Q: The target is a PqqD family protein from Janibacter: MTRATPPYAVPPGVGWTYGEADDGADLVYVAHLPNGPISVLPGIAALIWRAAVEGSMPVVDTVSATTGHPATTVREDVESFVADLIRQRLIEPT
The starting design is an 88-residue minibinder: MYEGDLYIMIIDDNKPKYFIINENGEVEEIDEEEFYKDEEDRDIYEYLFKLSDGKEYKVYFAVKKGYDISAFSNFIGKNYKILKKKFR

This is the structural model for those sequences.
Amino acid sequence: MTRATPPYAVPPGVGWTYGEADDGADLVYVAHLPNGPISVLPGIAALIWRAAVEGSMPVVDTVSATTGHPATTVREDVESFVADLIRQRLIEPT
Amino acid sequence: MYEGDLYIMIIDDNKPKYFIINENGEVEEIDEEEFYKDEEDRDIYEYLFKLSDGKEYKVYFAVKKGYDISAFSNFIGKNYKILKKKFR
Repeated sequence: MTRATPPYAVPPGVGWTYGEADDGADLVYVAHLPNGPISVLPGIAALIWRAAVEGSMPVVDTVSATTGHPATTVREDVESFVADLIRQRLIEPT
Repeated sequence: MYEGDLYIMIIDDNKPKYFIINENGEVEEIDEEEFYKDEEDRDIYEYLFKLSDGKEYKVYFAVKKGYDISAFSNFIGKNYKILKKKFR
């Protein structure tokens, strides 16, 4: 089942876009605009970002489903990274 | 790993602002002359950043030739390194 709203919102003043590394891996570029700073989120960080702001499931569940690792195995690490994004004011709880 | 500084131009209301980001993630505003000083040694990538209200900014990254911008990890933090290790 899906959610109507992603688990996190992007605060005012924060912009993002998607890119692709030379090896085809996903990238997210996210910034406080217009004055910076800008962050590059590669690989699993890009997955976490997309799950947080565009996803239809809790972030841990999206990461678990995509990577094949059980949710219990990845929960603490995923939640710690999400907390880092919140600390940097790049996302906020909805 | 990206070596050297990343040069950035952000277009805000048709007015460019220029920045340099070092490998430690520290950001400094620079002028147009410094941004274009060595442009022949860089590839310029254009991105359209979206804000939550639908506003868009054009952002240009000038990356030294031979480098992939994804190697510039100035903001990933300690927890990403741990996650990368687990998800290899």
Where do they meet?

A: Binder strand 4 pairs with the target strand carrying Trp16 and Thr17. The binder's sheet covers the target loop from Leu33 to Ile38, and its helix 2 lies against target Ile44, Asp77 and Phe81. All structures and outcomes here are computed, with no experimental confirmation. Each trial edits the parent sequence, the best binder so far.

Q: True or false: Leu51Ile/Asp68Glu/Ile76Leu binds less tightly than the starting design.

A: True, as predicted, and the variant has no reliable pose. In the parent, strand 4's Leu51 rests on target Gly13 and Gly15, loop residue Asp68 hydrogen-bonds to target Asp22's backbone, and Ile76 makes no lasting contact. Isoleucine's branching might fit poorly against the glycines, but the edits cannot be separated.

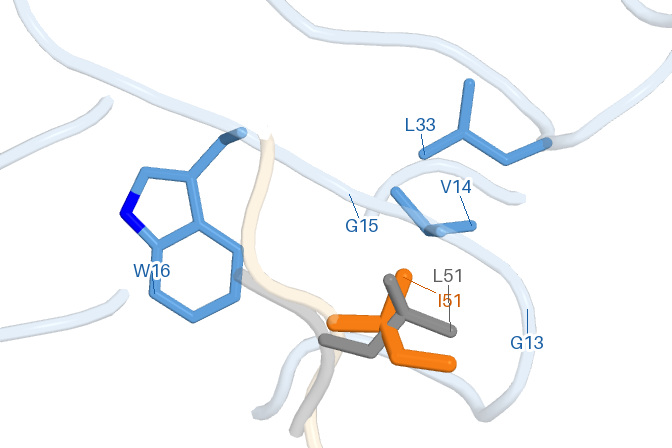
Leu51Ile near target Gly13 to Trp16 and Leu33, with the old side chain gray, the new orange and target residues blue. In every panel, a dashed line is a polar contact in that particular model; the text counts only contacts that most of the models share.

Q: I'm worried Ile10Glu/Tyr80Ile/Lys86His might wreck binding. Should I be?

A: Yes, binding is predicted to worsen, again with no trustworthy pose. Glutamate would put charge on strand 1 against nonpolar target Leu33, Pro34 and Ile38. Helix 2 gives up both the ring covering target Pro42, Ala45 and Phe81 and the lysine salt-bridged to Asp77. Any of these could hurt.

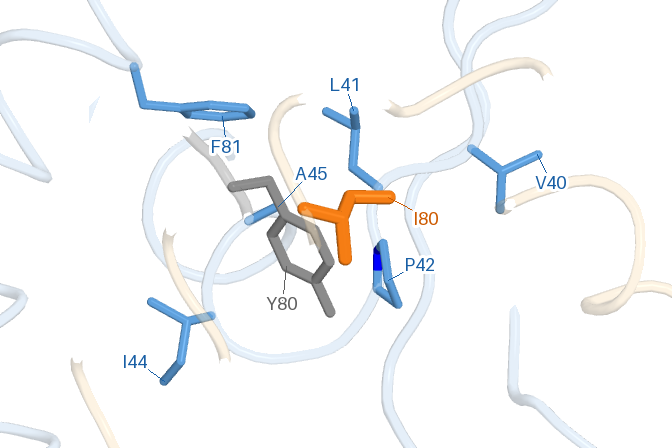
Tyr80Ile beside target Pro42, Ala45 and Phe81.

Q: Does Val27Thr/Tyr47Arg/Leu48Ile improve binding?

A: Yes, in the prediction, so it becomes the parent sequence. On strand 3, Thr27 keeps valine's contact with target Pro37 and adds a hydrogen bond to Ile38's backbone, which may help. On strand 4, Arg47 still lies against target Thr17 and Tyr29, without tyrosine's hydrogen bond, and Ile48 preserves the backbone bond to Thr17.

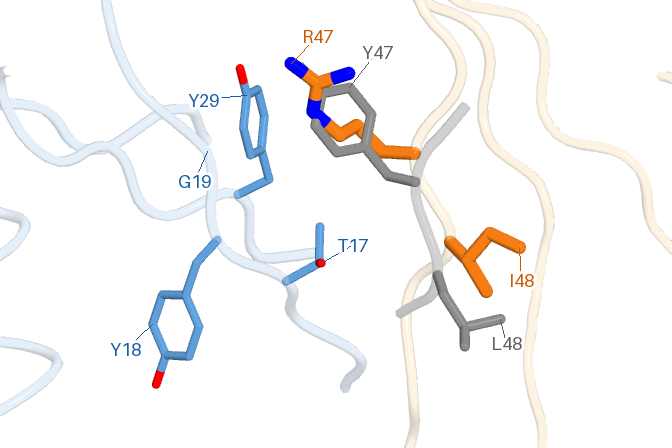
Tyr47Arg/Leu48Ile beside target Thr17 and Tyr29.

Q: True or false: Tyr57Met/Phe61Ala/Asn79Arg weakens binding.

A: True, predicted binding is far weaker, and the placement is uncertain. Strand 5 loses two rings: Tyr57, which covers target Leu33 and Pro34, and Phe61, which covers Tyr29 and Ile38. Alanine probably leaves a hollow. Helix 2 also loses the asparagine that hydrogen-bonds to target Asp84.

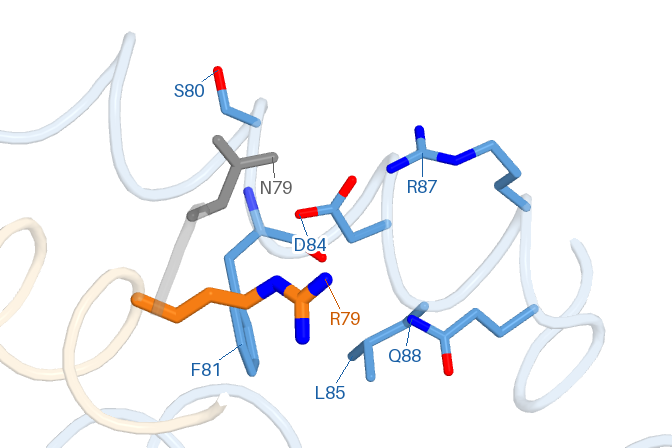
Asn79Arg near target Ser80, Phe81 and Asp84, with the variant laid onto the parent's pose.

Q: Should I worry about Lys17Arg/Ser52Pro/Tyr57Thr?

A: Yes, binding is expected to drop. Loop residue Pro52 settles against target Val10 and Trp16, which serine only grazes. However, strand 2's Arg17 lacks lysine's hydrogen bond to target Asn35, and Thr57 reaches Leu33 but not Pro34. Binder Thr27 also loses its contacts, suggesting a looser hold on the target loop.

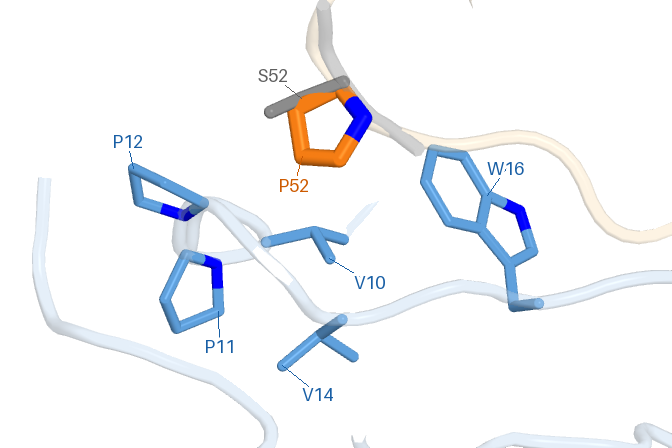
Ser52Pro beside target Val10 and Trp16.

Q: Does Ile10Val/Ile82Lys improve binding?

A: Yes, according to the model, and both edits carry forward. Val10 keeps target Leu33 and Pro34 but no longer reaches Ile38. Helix 2's Lys82, like isoleucine, only brushes target Asp77, though their opposite charges may attract. Binder Arg47 gains a hydrogen bond while Thr27 loses one, so the contacts offer no clear explanation.

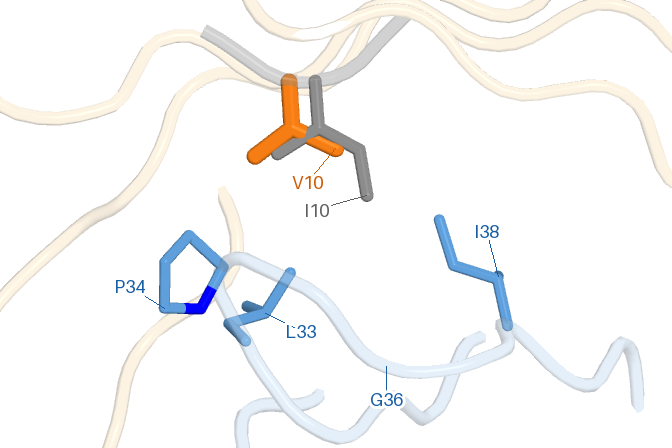
Ile10Val beside target Leu33, Pro34 and Ile38.

Q: True or false: Ile21Ser/Tyr57Ala binds less tightly than the parent sequence.

A: True, as modelled. Strand 2's Ser21 gives up isoleucine's contact with target Ile38, while Ala57 misses Pro34 and scarcely reaches Leu33. Methionine, threonine and alanine at binder position 57 have all appeared in weaker variants, suggesting that the ring matters, although none is tested alone.

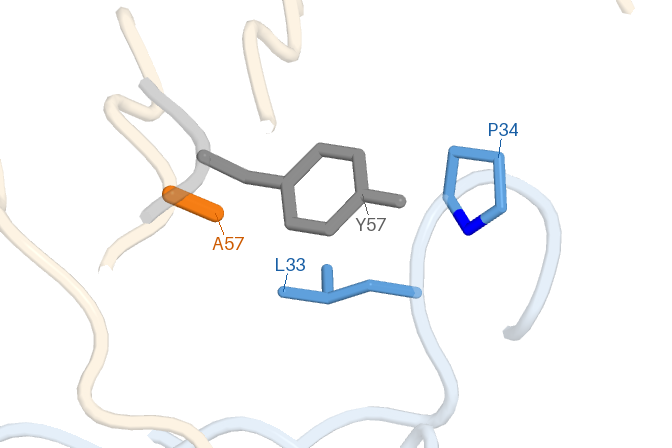
Tyr57Ala beside target Leu33 and Pro34.

Q: Could Ile8Val/Ile21Val wreck binding?

A: No, it should enhance it, by the prediction, and this is the new parent. Strand 1's Val8 still meets target Ile38, while Val21 only skims it. Binder Phe19 now reaches Ile38, and Thr27 regains its hydrogen bond there. Trimming these side chains may let their neighbours fit better.

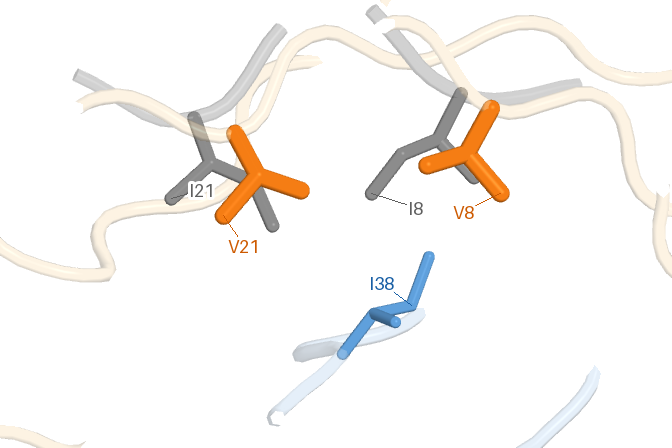
Ile8Val/Ile21Val around target Ile38.

Q: Does Val8Pro/Phe49Tyr/Asn74Tyr improve binding?

A: No, predicted binding is much worse, with no dependable pose. Proline lacks a backbone NH and could distort strand 1 where it meets target Ile38. Tyr49 adds a hydroxyl to a strand 4 ring nestled against target Gly15 to Thr17 and Tyr29. Tyr74 enlarges a loop residue that hardly touches the target. The cause remains open.

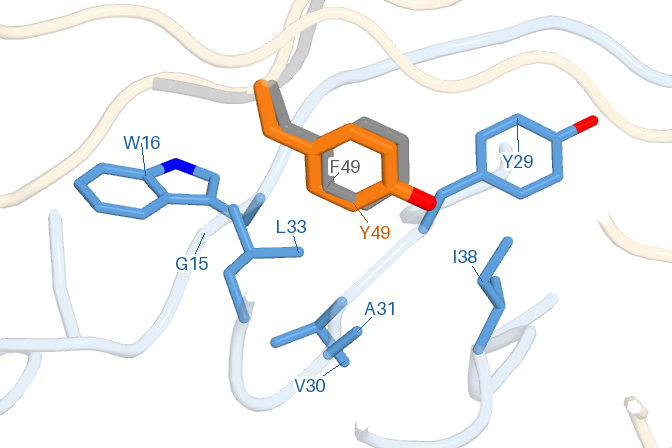
Phe49Tyr among target Gly15, Trp16, Tyr29 and Leu33.

Q: True or false: Asp12Leu/Val21Ser weakens binding.

A: True, in the prediction. Strand 1's Leu12 touches target Pro34 just as aspartate does, and Ser21 only grazes Pro37. Binder Val10, Lys17 and Phe19 lose their contacts with target Leu33, Asn35 and Ile38 respectively, which may explain the decline.

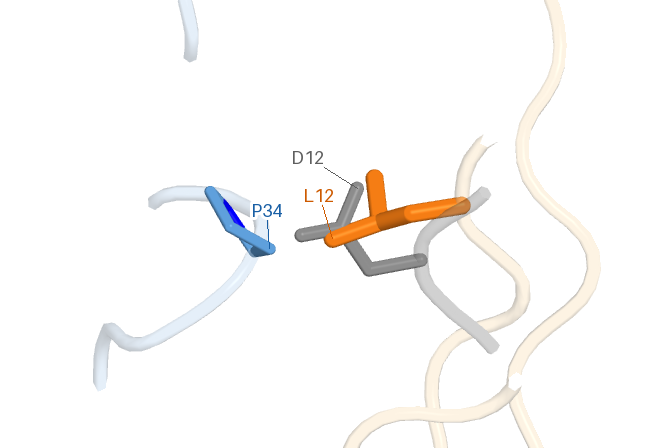
Asp12Leu beside target Pro34.

Q: Is Val21Ser/Asn74Lys cause for concern?

A: Yes, computed binding worsens. The old residues lightly touch the target around Ile38, and neither replacement makes lasting contact. Binder Lys17 again loses target Asn35 and Phe19 loses Ile38, so the cost may come through these neighbours.

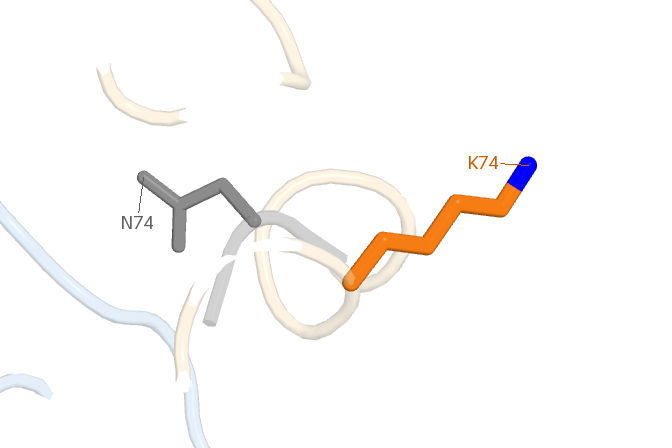
Asn74Lys, with the old binder laid onto the new pose and no target residue close enough to draw.

Q: Does Lys17Ile/Val21Ser/Ile76Leu improve binding?

A: Yes, the model favors it, and it becomes the parent. Ile17 trades a hydrogen bond with target Asn35 for nonpolar contact with Pro34. Loop residue Leu76 meets target Leu41, whereas isoleucine only brushes Gln88. Ser21 now nestles against target Ile38 and hydrogen-bonds to its backbone, unlike in the earlier serine variants, so its value seems to depend on its surroundings.

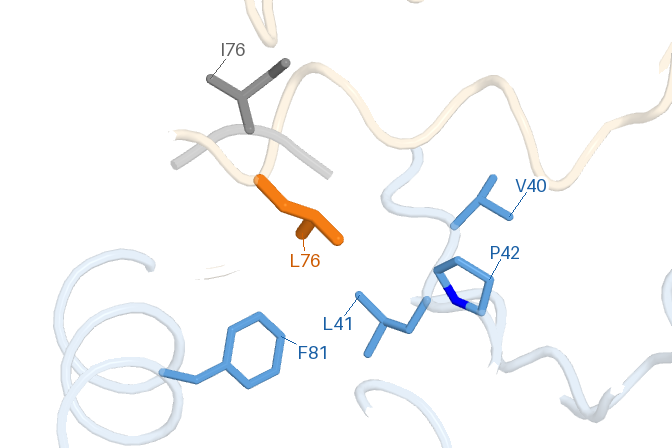
Ile76Leu near target Val40, Leu41, Pro42 and Phe81.

Q: True or false: Phe49Tyr/Phe72Met binds less tightly than the parent sequence.

A: False, it is predicted to bind more tightly, and both edits stay. Tyr49 keeps phenylalanine's contacts, while loop residue Met72 loses a faint touch on target Ile38 and Val40. The gain may be indirect: binder Phe19 reaches target Ile38, Ile69 reaches Val40, and Arg47 hydrogen-bonds to Tyr29. Tyr49 is evidently tolerated here, despite its place in an earlier, much weaker variant.

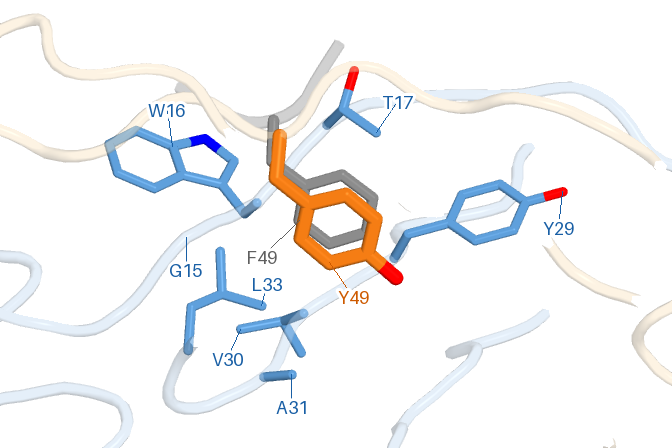
Phe49Tyr among target Gly15 to Thr17, Tyr29 and Leu33.

Q: Should I be nervous about Ile17Trp/Lys82Arg?

A: Yes, binding is predicted to fall sharply. Trp17 still meets target Pro34, but Arg82 only grazes Asp77, which lysine now lies against. Farther away, binder Leu51 loses target Val14, and Asp68 loses Ala21 and its bond to Asp22's backbone. The bulky ring may shift the binder.

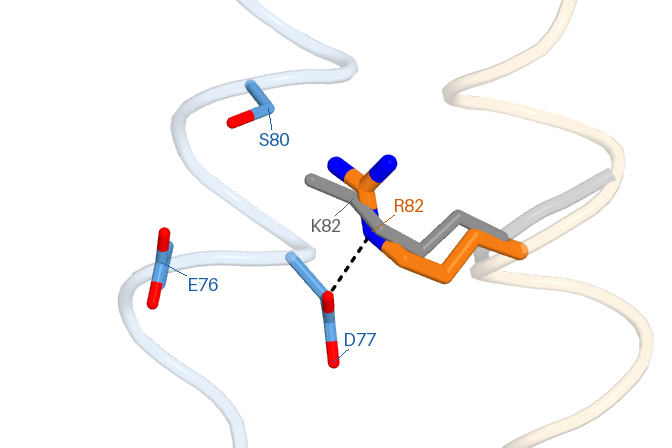
Lys82Arg near target Glu76, Asp77 and Ser80.

Q: Does Ile17Trp/Asn79Ser improve binding?

A: No, modelled binding is far worse. Trp17 hardly touches target Pro34, and Ser79 keeps a hydrogen bond to target Asp84 but drops the one to Ser80's backbone. Binder Leu51 and Asp68 suffer the same losses as in the previous trial, making the shared tryptophan the likelier cause.

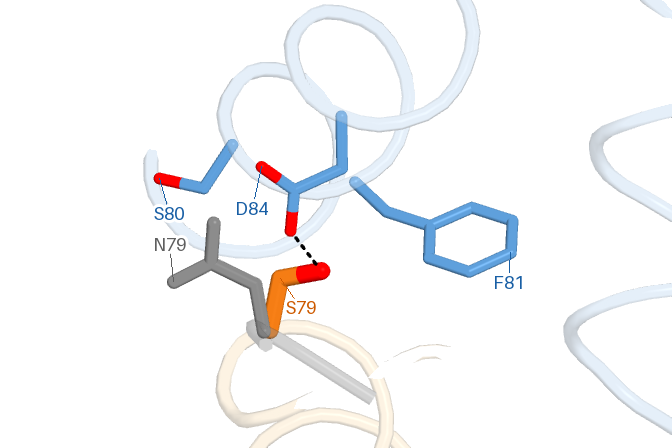
Asn79Ser beside target Ser80, Phe81 and Asp84.

Q: True or false: Arg47Glu/Tyr49Phe/Leu51Met weakens binding.

A: False, predicted binding is roughly equal, so the parent stays. Glu47 touches target Tyr29 without arginine's hydrogen bond, Phe49 matches tyrosine's contacts, and Met51 swaps target Gly15 for Leu33. Strand 4 appears to accept these side chains, though gains and losses could be cancelling.

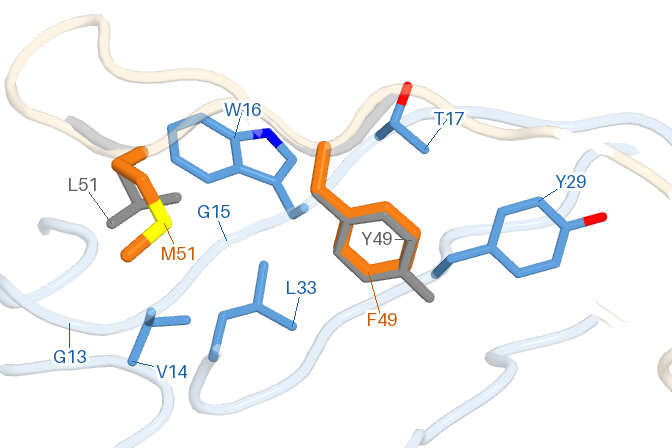
Tyr49Phe/Leu51Met beside target Gly13 to Thr17, Tyr29 and Leu33.

Q: Might Leu51Ile/Tyr67Lys/Leu83Met wreck binding?

A: Yes, a large loss is predicted. Ile51 no longer reaches target Gly13. Loop residue Lys67 loses tyrosine's light touch on target Asp22, and neighbouring Asp68 lets go of Ala21 and Asp22. Helix 2's Met83 keeps target Ile44, Ile48 and Phe81 but loses Asp77. Both Ile51 variants fare poorly, though neither isolates that edit.

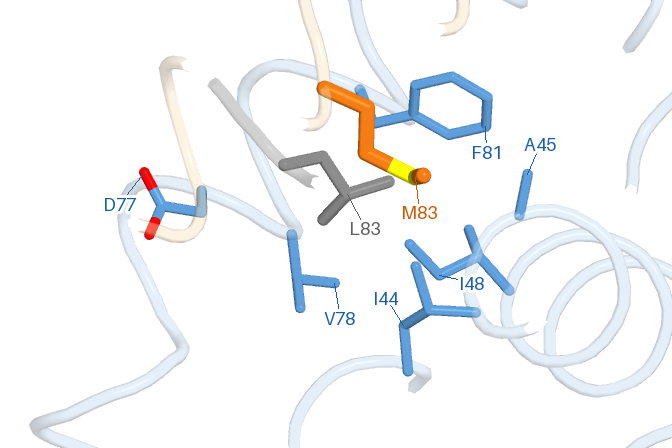
Leu83Met among target Ile44, Ile48, Asp77 and Phe81.

Q: Which design is best overall?

A: The parent sequence that takes in Phe49Tyr/Phe72Met, with a confidently modelled interface and far better predicted binding than the start: MYEGDLYVMVIDDNKPIYFISNENGETEEIDEEEFYKDEEDRDIYERIYKLSDGKEYKVYFAVKKGYDISAMSNFLGKNYKKLKKKFR

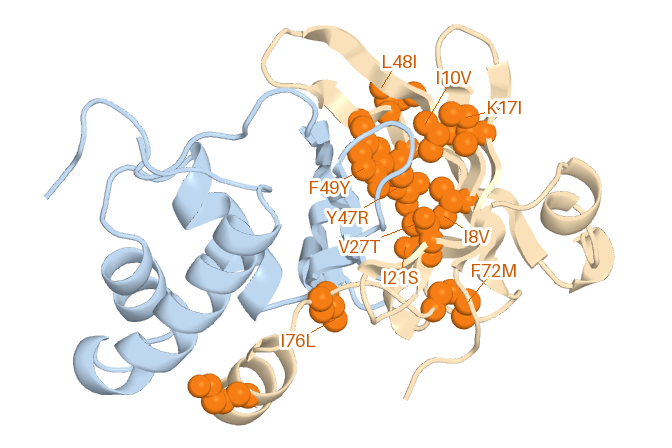
The final complex, with the target pale blue, the binder pale orange and side chains that differ from the start as orange spheres.

Q: What does this target want from a binder?

A: The predictions favor backbone pairing from binder positions 48 and 50 to target Thr17 and Trp16, with phenylalanine or tyrosine at 49 and leucine or methionine at 51. Over the target loop from Leu33 to Ile38, they favor compact nonpolar residues at binder 8, 10 and 17, plus the rings of Tyr57 and Phe61. Binder Thr27 suits target Pro37, and Ser21 suits this setting, where it reaches Ile38's backbone.

On helix 2, the best design keeps Tyr80, Leu83 and Phe87 on the nonpolar patch around target Ile44 and Phe81, lysines at 82 and 86 beside target Asp77, and Asn79 bonded to Asp84. In the binder's loops, Leu76 meets target Leu41 and Asp68 bonds to Asp22's backbone.

The predictions most consistently disfavor tryptophan at binder 17, isoleucine at 51 and removing the ring at 57. Proline at 8, charge at 10 and alanine at 61 also look risky. Since the edits always come in groups, each of these preferences is an inference.